# Tuning a nanobody against a hydrogenase maturation protease

A loop tyrosine, with an aspartate beside it, is the landmark of this site on a hydrogenase maturation protease from Actinomycetes. The site also takes in a helical surface, a strand and a second loop.

Target sequence: MNRHGTGRRVVIGVGNDYRRDDGFGPLVVAGLAERQASDRRLAAVDLRVSDGEPTRLIDLWTGADVAVVVDAVLDDGHHSGLRYELVLDALNELPEESAASSHGISLGSTVALARALDRLPRRLVVLAVSGSEFGFGEGLTPPVAAAVTPVIERACELVA

Starting nanobody: QVQLVESGGGMVQPGGSLRLSCAASGFNFEVFPMSWVRRAPGKGPEWVSYINTLGTTTLYADSVKGRFTISRDNAKNTLYLQMNSLKPEDTALYYCARNIGYSRDFDYWGQGTQVTVSS

The predicted pose of the binder on its target:
Amino acid sequence: MNRHGTGRRVVIGVGNDYRRDDGFGPLVVAGLAERQASDRRLAAVDLRVSDGEPTRLIDLWTGADVAVVVDAVLDDGHHSGLRYELVLDALNELPEESAASSHGISLGSTVALARALDRLPRRLVVLAVSGSEFGFGEGLTPPVAAAVTPVIERACELVA
Amino acid sequence: QVQLVESGGGMVQPGGSLRLSCAASGFNFEVFPMSWVRRAPGKGPEWVSYINTLGTTTLYADSVKGRFTISRDNAKNTLYLQMNSLKPEDTALYYCARNIGYSRDFDYWGQGTQVTVSS
């Protein structure tokens, strides 16, 4: 327990871990889980996975002091492997024009729903990567795979 | 310490059913995909079934499709394999295995539970 109290910190990997680049979020969270015993920044951090369904995602982050959502988004005609960080709090709004989620449900819509229900976490950060392959199968494309380690490290910093 | 402990094996006649369980401890079970792997006498390991972290994607080897059902209960840290319509060729030592990251390779295995299907 740090001197900041007992606020819950959660990292949520969103996606299907058998859908190529859609496995990015879950893989990052599995990587965090492997580091959790040796990295003090991860002590007592709640590590979860989600299919991205809005009500389940809101349930996972409700009441959190810090929630970090890790997701893959469709490549919008541009290069894959691009990383995005969106810092949202109770006063900020997710851009409506954000890239469409690979799951067919906009994260912006989920945040809007959570805001309407007064169920946003105190701080919400979205770490996303643009992916290009979302078909049935395992394995990340090389550009997305290259983003795994940097995003793990960034998540550790955000929950520190 | 990662531990995977299989149970539920035994002897059964052809056409019978068994339910295997695998108790997981020492790691965050829900964030890893899992598999069942079997080793028949005189043969190398054969992947049997896979389930993703949330249990929303399941896969089966052709030899067991329609007869076996993999499931998981993340609240109980338990993996299951329901085996129906068992055949003599299903005789094997069945292992619970944790998948490595974003590949189908496995990093931890249990001791296995023996399934014997004999006429």
């Amino acid at each position: 327990m740090n001197r900041h109290g007992t606020g819950r910190r959660v990292v949520i990997g969103v996606g299907n871990d058998y859908r190529r680049d859609d496995g990015f979020g879950p893989l990052v969270v599995a990587g965090l889980a492997e580091r959790q015993a040796s990295d003090r920044r991860l002590a007592a951090v709640d590590l979860r996975v989600s299919d991205g369904e809005p009500t389940r995602l809101i349930d996972l982050w409700t009441g959190a002091d810090v929630a970090v959502v890790v997701d893959a988004v469709l490549d919008d005609g541009h290069h894959s492997g691009l990383r995005y960080e969106l810092v949202l709090d109770a006063l900020n709004e997710l851009p409506e024009e954000s890239a469409a989620s690979s799951h067919g449900i906009s994260l912006g819509s989920t945040v809007a729903l959570a805001r309407a229900l007064d169920r946003l976490p105190r701080r919400l950060v979205v770490l996303a990567v643009s992916g290009s392959e979302f078909g049935f199968g395992e394995g990340l494309t090389p550009p997305v795979a290259a983003a795994v380690t940097p995003v793990i490290e960034r998540a550790c910093e955000l929950v520190a | 310490q990662v531990q995977l402990v299989e149970s539920g094996g035994g002897m059964v006649q052809p056409g019978g059913s068994l339910r295997l369980s695998c108790a997981a401890s020492g790691f965050n079970f829900e964030v890893f995909p899992m598999s069942w792997v079997r080793r028949a006498p005189g043969k190398g390991p054969e992947w049997v079934s896979y389930i993703n972290t949330l249990g929303t994607t399941t896969l089966y080897a052709d030899s067991v499709k329609g007869r076996f059902t993999i499931s998981r209960d993340n609240a109980k840290n338990t993996l299951y394999l329901q085996m129906n319509s068992l055949k003599p060729e299903d005789t094997a030592l069945y292992y619970c295995a944790r998948n490595i990251g974003y590949s189908r390779d496995f990093d931890y295995w249990g001791q296995g539970t023996q399934v014997t299907v004999s006429s």

Every structure and binding outcome here was computed, and none was measured at the bench. Residues are numbered sequentially along each chain, not by an antibody scheme. Each mutant was made from the best design so far, called the parent.

1. S103R changed a CDR3 serine that grazed target E138. In predicted binding, the parent had the advantage. The arginine formed a salt bridge and a backbone hydrogen bond with target E138 and hydrogen-bonded to target Y18, so the contacts don't explain the loss.

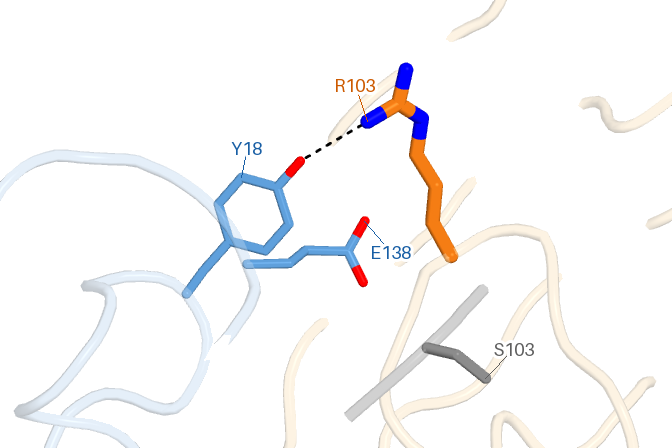
S103R near target Y18 and E138, with the old binder overlaid on the new pose, the old side chain gray, the new one orange and target residues blue. Dashes in these pictures mark polar contacts in a single prediction; the text counts only contacts that most of the models share.

2. T53L/Y102F replaced a CDR2 threonine hydrogen-bonded to target D17 and a CDR3 tyrosine resting on target L27. Predicted binding fell sharply. No reliable pose emerged. Losing the threonine hydroxyl beside an aspartate may have mattered, though neither swap was tested alone.

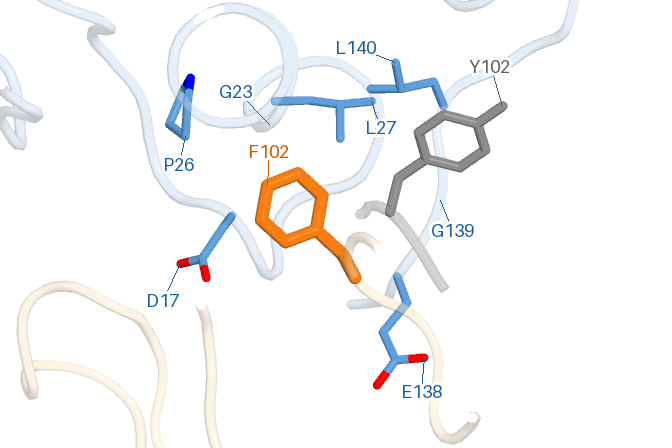
Y102F, with target residues including L27, E138 and L140.

3. V31I/L54F enlarged CDR1's V31, which touched target V29 and V49, and CDR2's L54, which lay against target V49, S50 and D51. The change hurt modelled binding badly. Both new residues still met target V49, but binder T53 lost contacts with target D17, suggesting that extra bulk displaced CDR2.

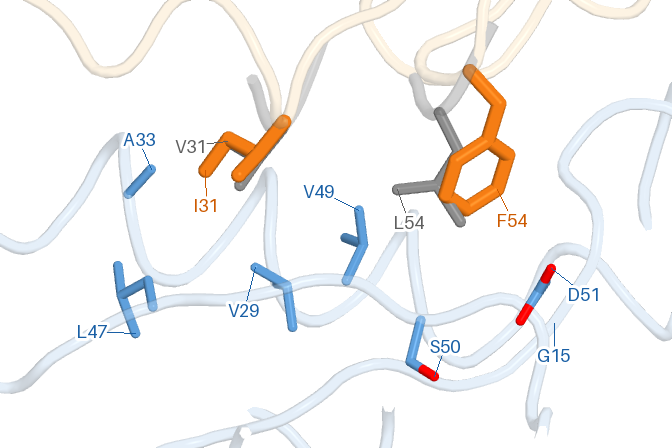
V31I/L54F near target V29, L47, V49, S50 and D51.

4. D105G/D107N removed two CDR3 negative charges, neither in steady contact with the target. The predicted comparison favored the parent. G105 made no lasting contact and N107 only brushed target E34, leaving the cause unclear.

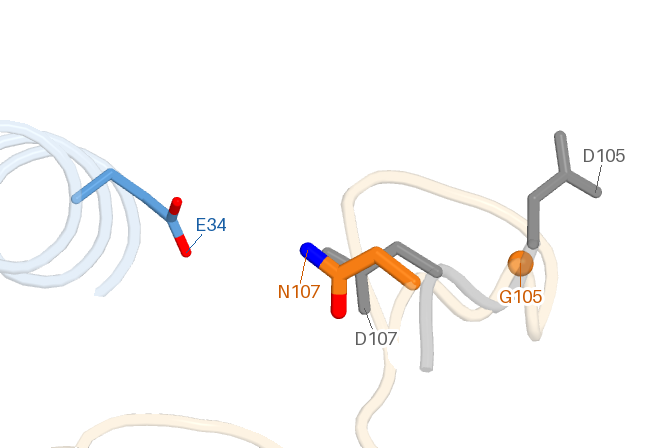
D105G/D107N, with target E34.

5. P33N/R98H replaced a CDR1 proline skimming target D17 and a CDR3 arginine salt-bridged to target E34. Binding was expected to be much weaker. The nanobody could not be placed with confidence. A shorter, mostly neutral histidine would struggle to keep that bridge, though losing the proline could also have mattered.

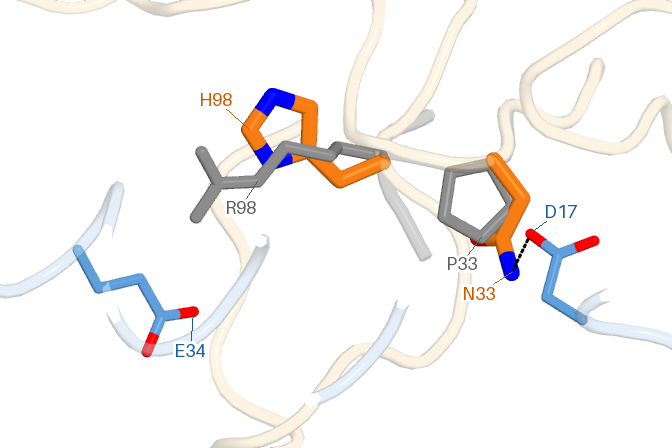
P33N/R98H, with target D17 and E34.

6. L59V/Y102I trimmed a CDR2 leucine touching target Y18 and F136, along with the tyrosine on target L27. This helped predicted binding, and the mutant became the parent. V59 kept only target Y18, while I102 settled against target E138. Smaller side chains may have seated better, but neither swap can claim the credit alone.

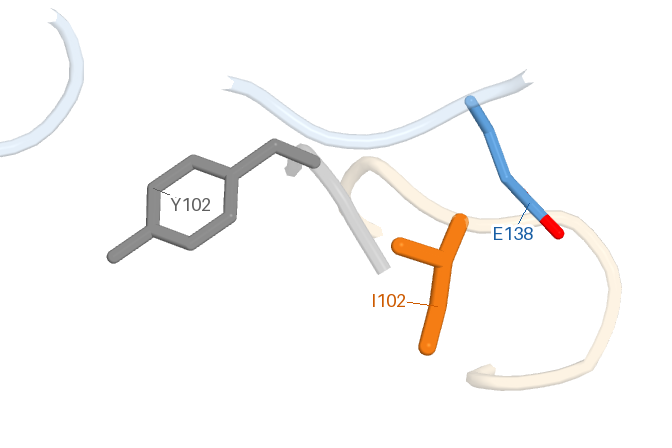
Y102I beside target E138, with the old binder overlaid on the new pose.

7. R104P/D105G changed two CDR3 residues with no steady target contact in this parent. The mutant won on predicted binding and was carried forward. P104 only grazed target E138, but binder N99 gained a hydrogen bond to that glutamate, and binder G101 and I102 formed backbone-to-backbone hydrogen bonds with target G139 and L140. Binder E30 lost its salt bridge to target R48. A rigid proline beside a flexible glycine plausibly reshaped CDR3 to lie along the target loop.

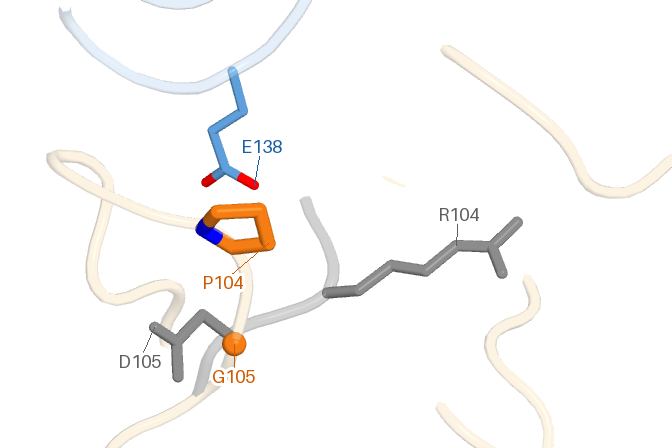
R104P/D105G near target E138, with the old binder overlaid on the new pose.

8. G101V/S103Y enlarged the glycine bonded to target G139 and the serine brushing target E138 and G139. Computed binding dropped steeply. V101 touched target L27, Y103 found no steady partner, and both backbone bonds disappeared. The larger residues probably disturbed the loop's fit.

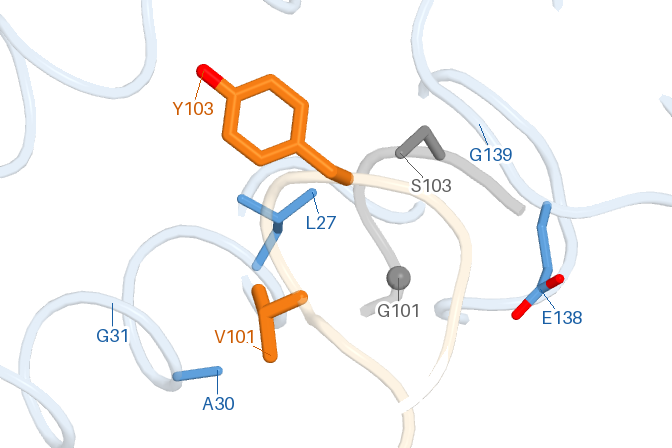
G101V/S103Y, with target residues including L27, E138 and G139.

9. N52H/P104N replaced a CDR2 asparagine hydrogen-bonded to target N16 and D17 and the proline grazing target E138. The change was predicted to hurt binding greatly. H52 leaned on target D17 without those bonds, and although N104 still grazed E138, CDR3 lost both backbone bonds. Either disruption could account for the drop.

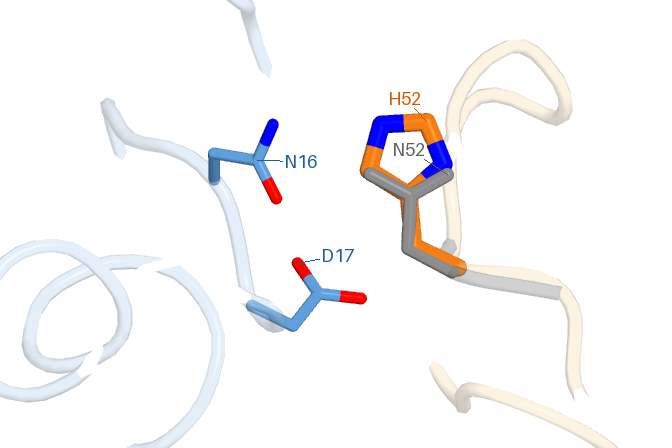
N52H beside target N16 and D17.

10. R98K exchanged the arginine paired with target E34 for another positive residue. The parent held a large predicted advantage. Lysine kept the salt bridge, yet binder N99 and G101 lost their hydrogen bonds to the target. Arginine's longer reach and broad tip may help position CDR3 in a way that charge alone cannot.

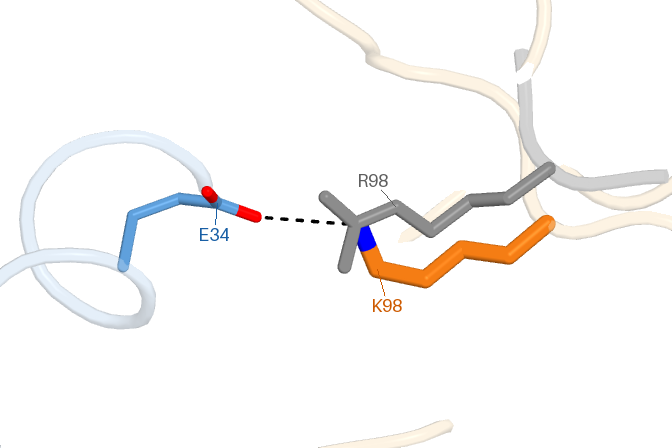
R98K beside target E34.

11. G101L/I102D changed both residues paired with the target backbone, of which I102 also touched target L27. Modelled binding was greatly reduced. L101 met target A30 and D102 stayed on L27, but neither kept its backbone bond. Crowding at 101 and a charge against leucine are both plausible costs.

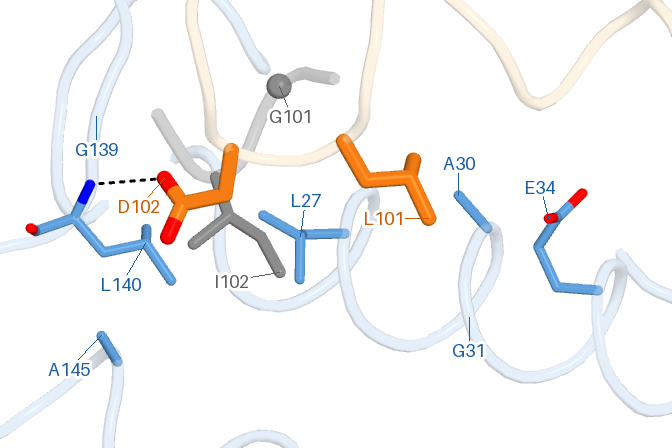
G101L/I102D, with target residues including L27, A30, G139 and L140.

12. F32Y/V59L added a hydroxyl to the CDR1 ring on target A30 and E34 and lengthened the valine on target Y18. The pair did heavy damage to predicted binding. Y32 hydrogen-bonded to target E34 and L59 regained target F136, but CDR3 lost its bonds to the target's E138–L140 loop. The local gains seem to have cost the wider fit.

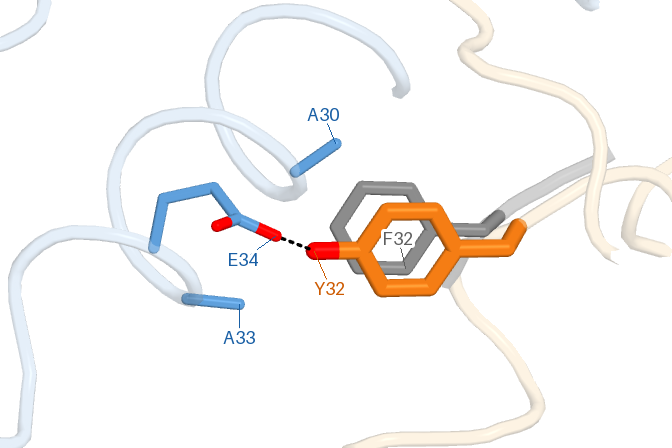
F32Y near target A30, A33 and E34.

13. Y50W enlarged a CDR2 ring that lay against target Y18. The prediction strongly favored the parent. There was no dependable pose to inspect, but tryptophan may be too large for this space.

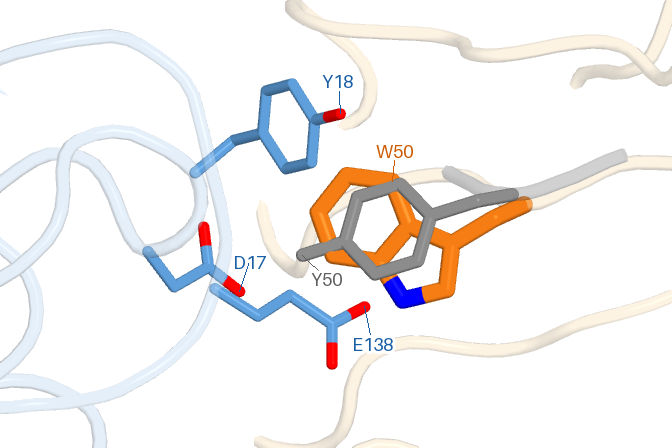
Y50W, with target D17, Y18 and E138.

14. V31I/N52S altered the valine on target V29 and V49 and the asparagine bonded to target N16 and D17. Expected binding fell a long way. I31 added contact with target A30, while S52 scarcely reached D17. Lost hydrogen bonds are a likely cause, although V31I also appeared in an earlier losing pair.

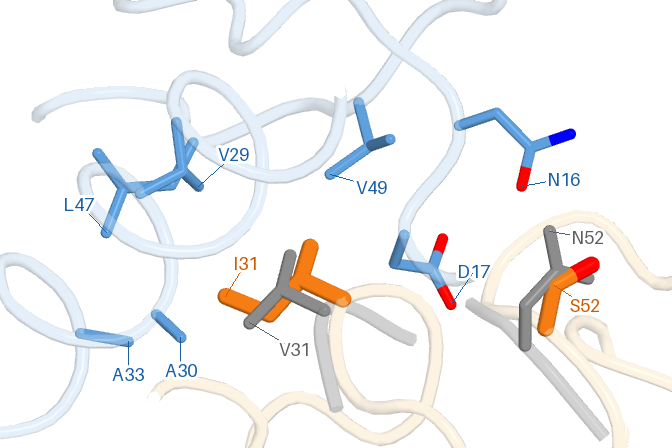
V31I/N52S, with target residues including N16, D17, V29 and V49.

15. I100F replaced a CDR3 isoleucine that just reached target L27. The swap helped predicted binding and was kept. The ring spread across target L27, A30, G31 and E34, probably exploiting the room that glycine leaves on the helix. That apparently outweighed losing the hydrogen bonds from binder N52 to target D17 and from binder G101 to target G139.

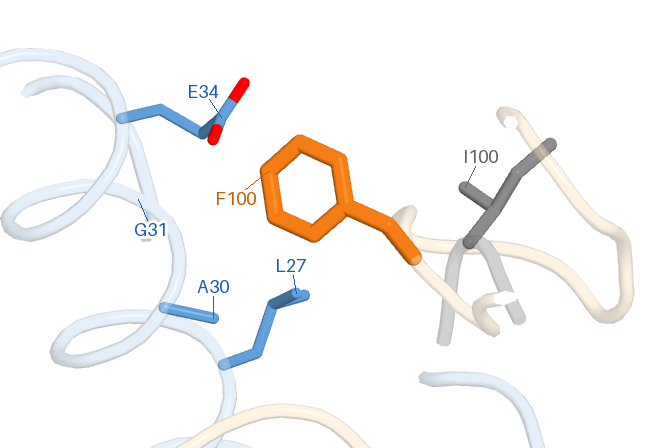
I100F beside target L27, A30, G31 and E34.

16. G101S/P104A changed a glycine now skimming target L27 and a proline now resting on target E138. The parent was far ahead in computed binding. S101 still only skimmed L27, A104 had no steady contact, and binder I102 lost its backbone bond to target L140. The loop's shape likely depended on the glycine, the proline or both.

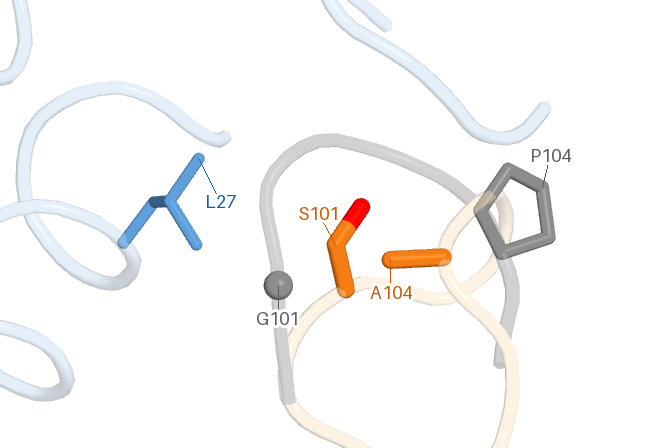
G101S/P104A with target L27, the old binder overlaid on the new pose.

17. F32K/V59I replaced the ring covering target A30, A33 and E34 and the valine on target Y18. Predicted binding was much reduced. I59 kept Y18, while K32 formed a salt bridge with target E34 but left both alanines. A charge pair may be a poor trade for that nonpolar contact.

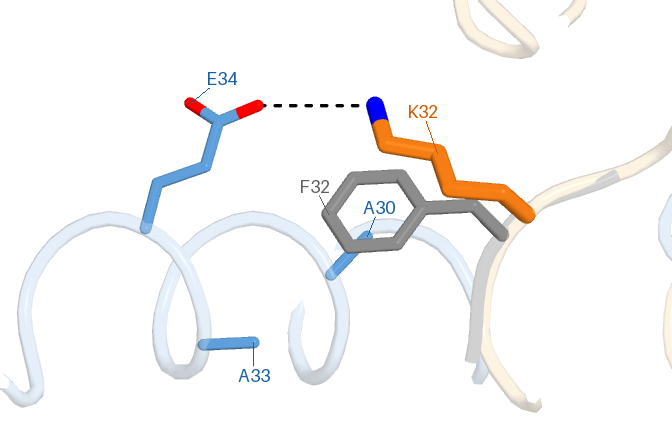
F32K near target A30, A33 and E34.

The best design was mutant 15, carrying L59V/I100F/Y102I/R104P/D105G. Its interface was confidently modelled, and its predicted binding was far better than the starting nanobody's.

Final nanobody: QVQLVESGGGMVQPGGSLRLSCAASGFNFEVFPMSWVRRAPGKGPEWVSYINTLGTTTVYADSVKGRFTISRDNAKNTLYLQMNSLKPEDTALYYCARNFGISPGFDYWGQGTQVTVSS

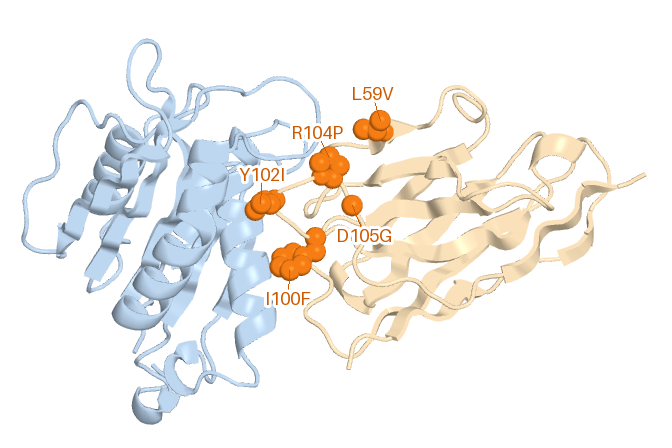
The final complex, with the target pale blue, the binder pale orange and side chains that differ from the start as orange spheres.

Along the target's helix, the predictions favor phenylalanines at binder positions 32 and 100, with arginine rather than lysine at 98 to meet target E34. Around target N16, D17 and Y18, they favor small hydrogen-bonding residues, binder N52, T53 and T57, supported by Y50 and a compact V59. Modest nonpolar side chains, binder V31 and L54, suit the target strand. In CDR3, the favored combination of G101, I102, P104 and G105 appears to let the binder pair its backbone with target L140 while N99 bonds to target E138.

The predictions argue against extra bulk at binder position 50 and, on the evidence of paired swaps only, at 31, 54 and 101. They also discourage chasing individual salt bridges. The one between binder E30 and target R48 returned in several mutants predicted to bind far worse, each of which had lost hydrogen bonding between CDR3 and the target's E138–L140 loop.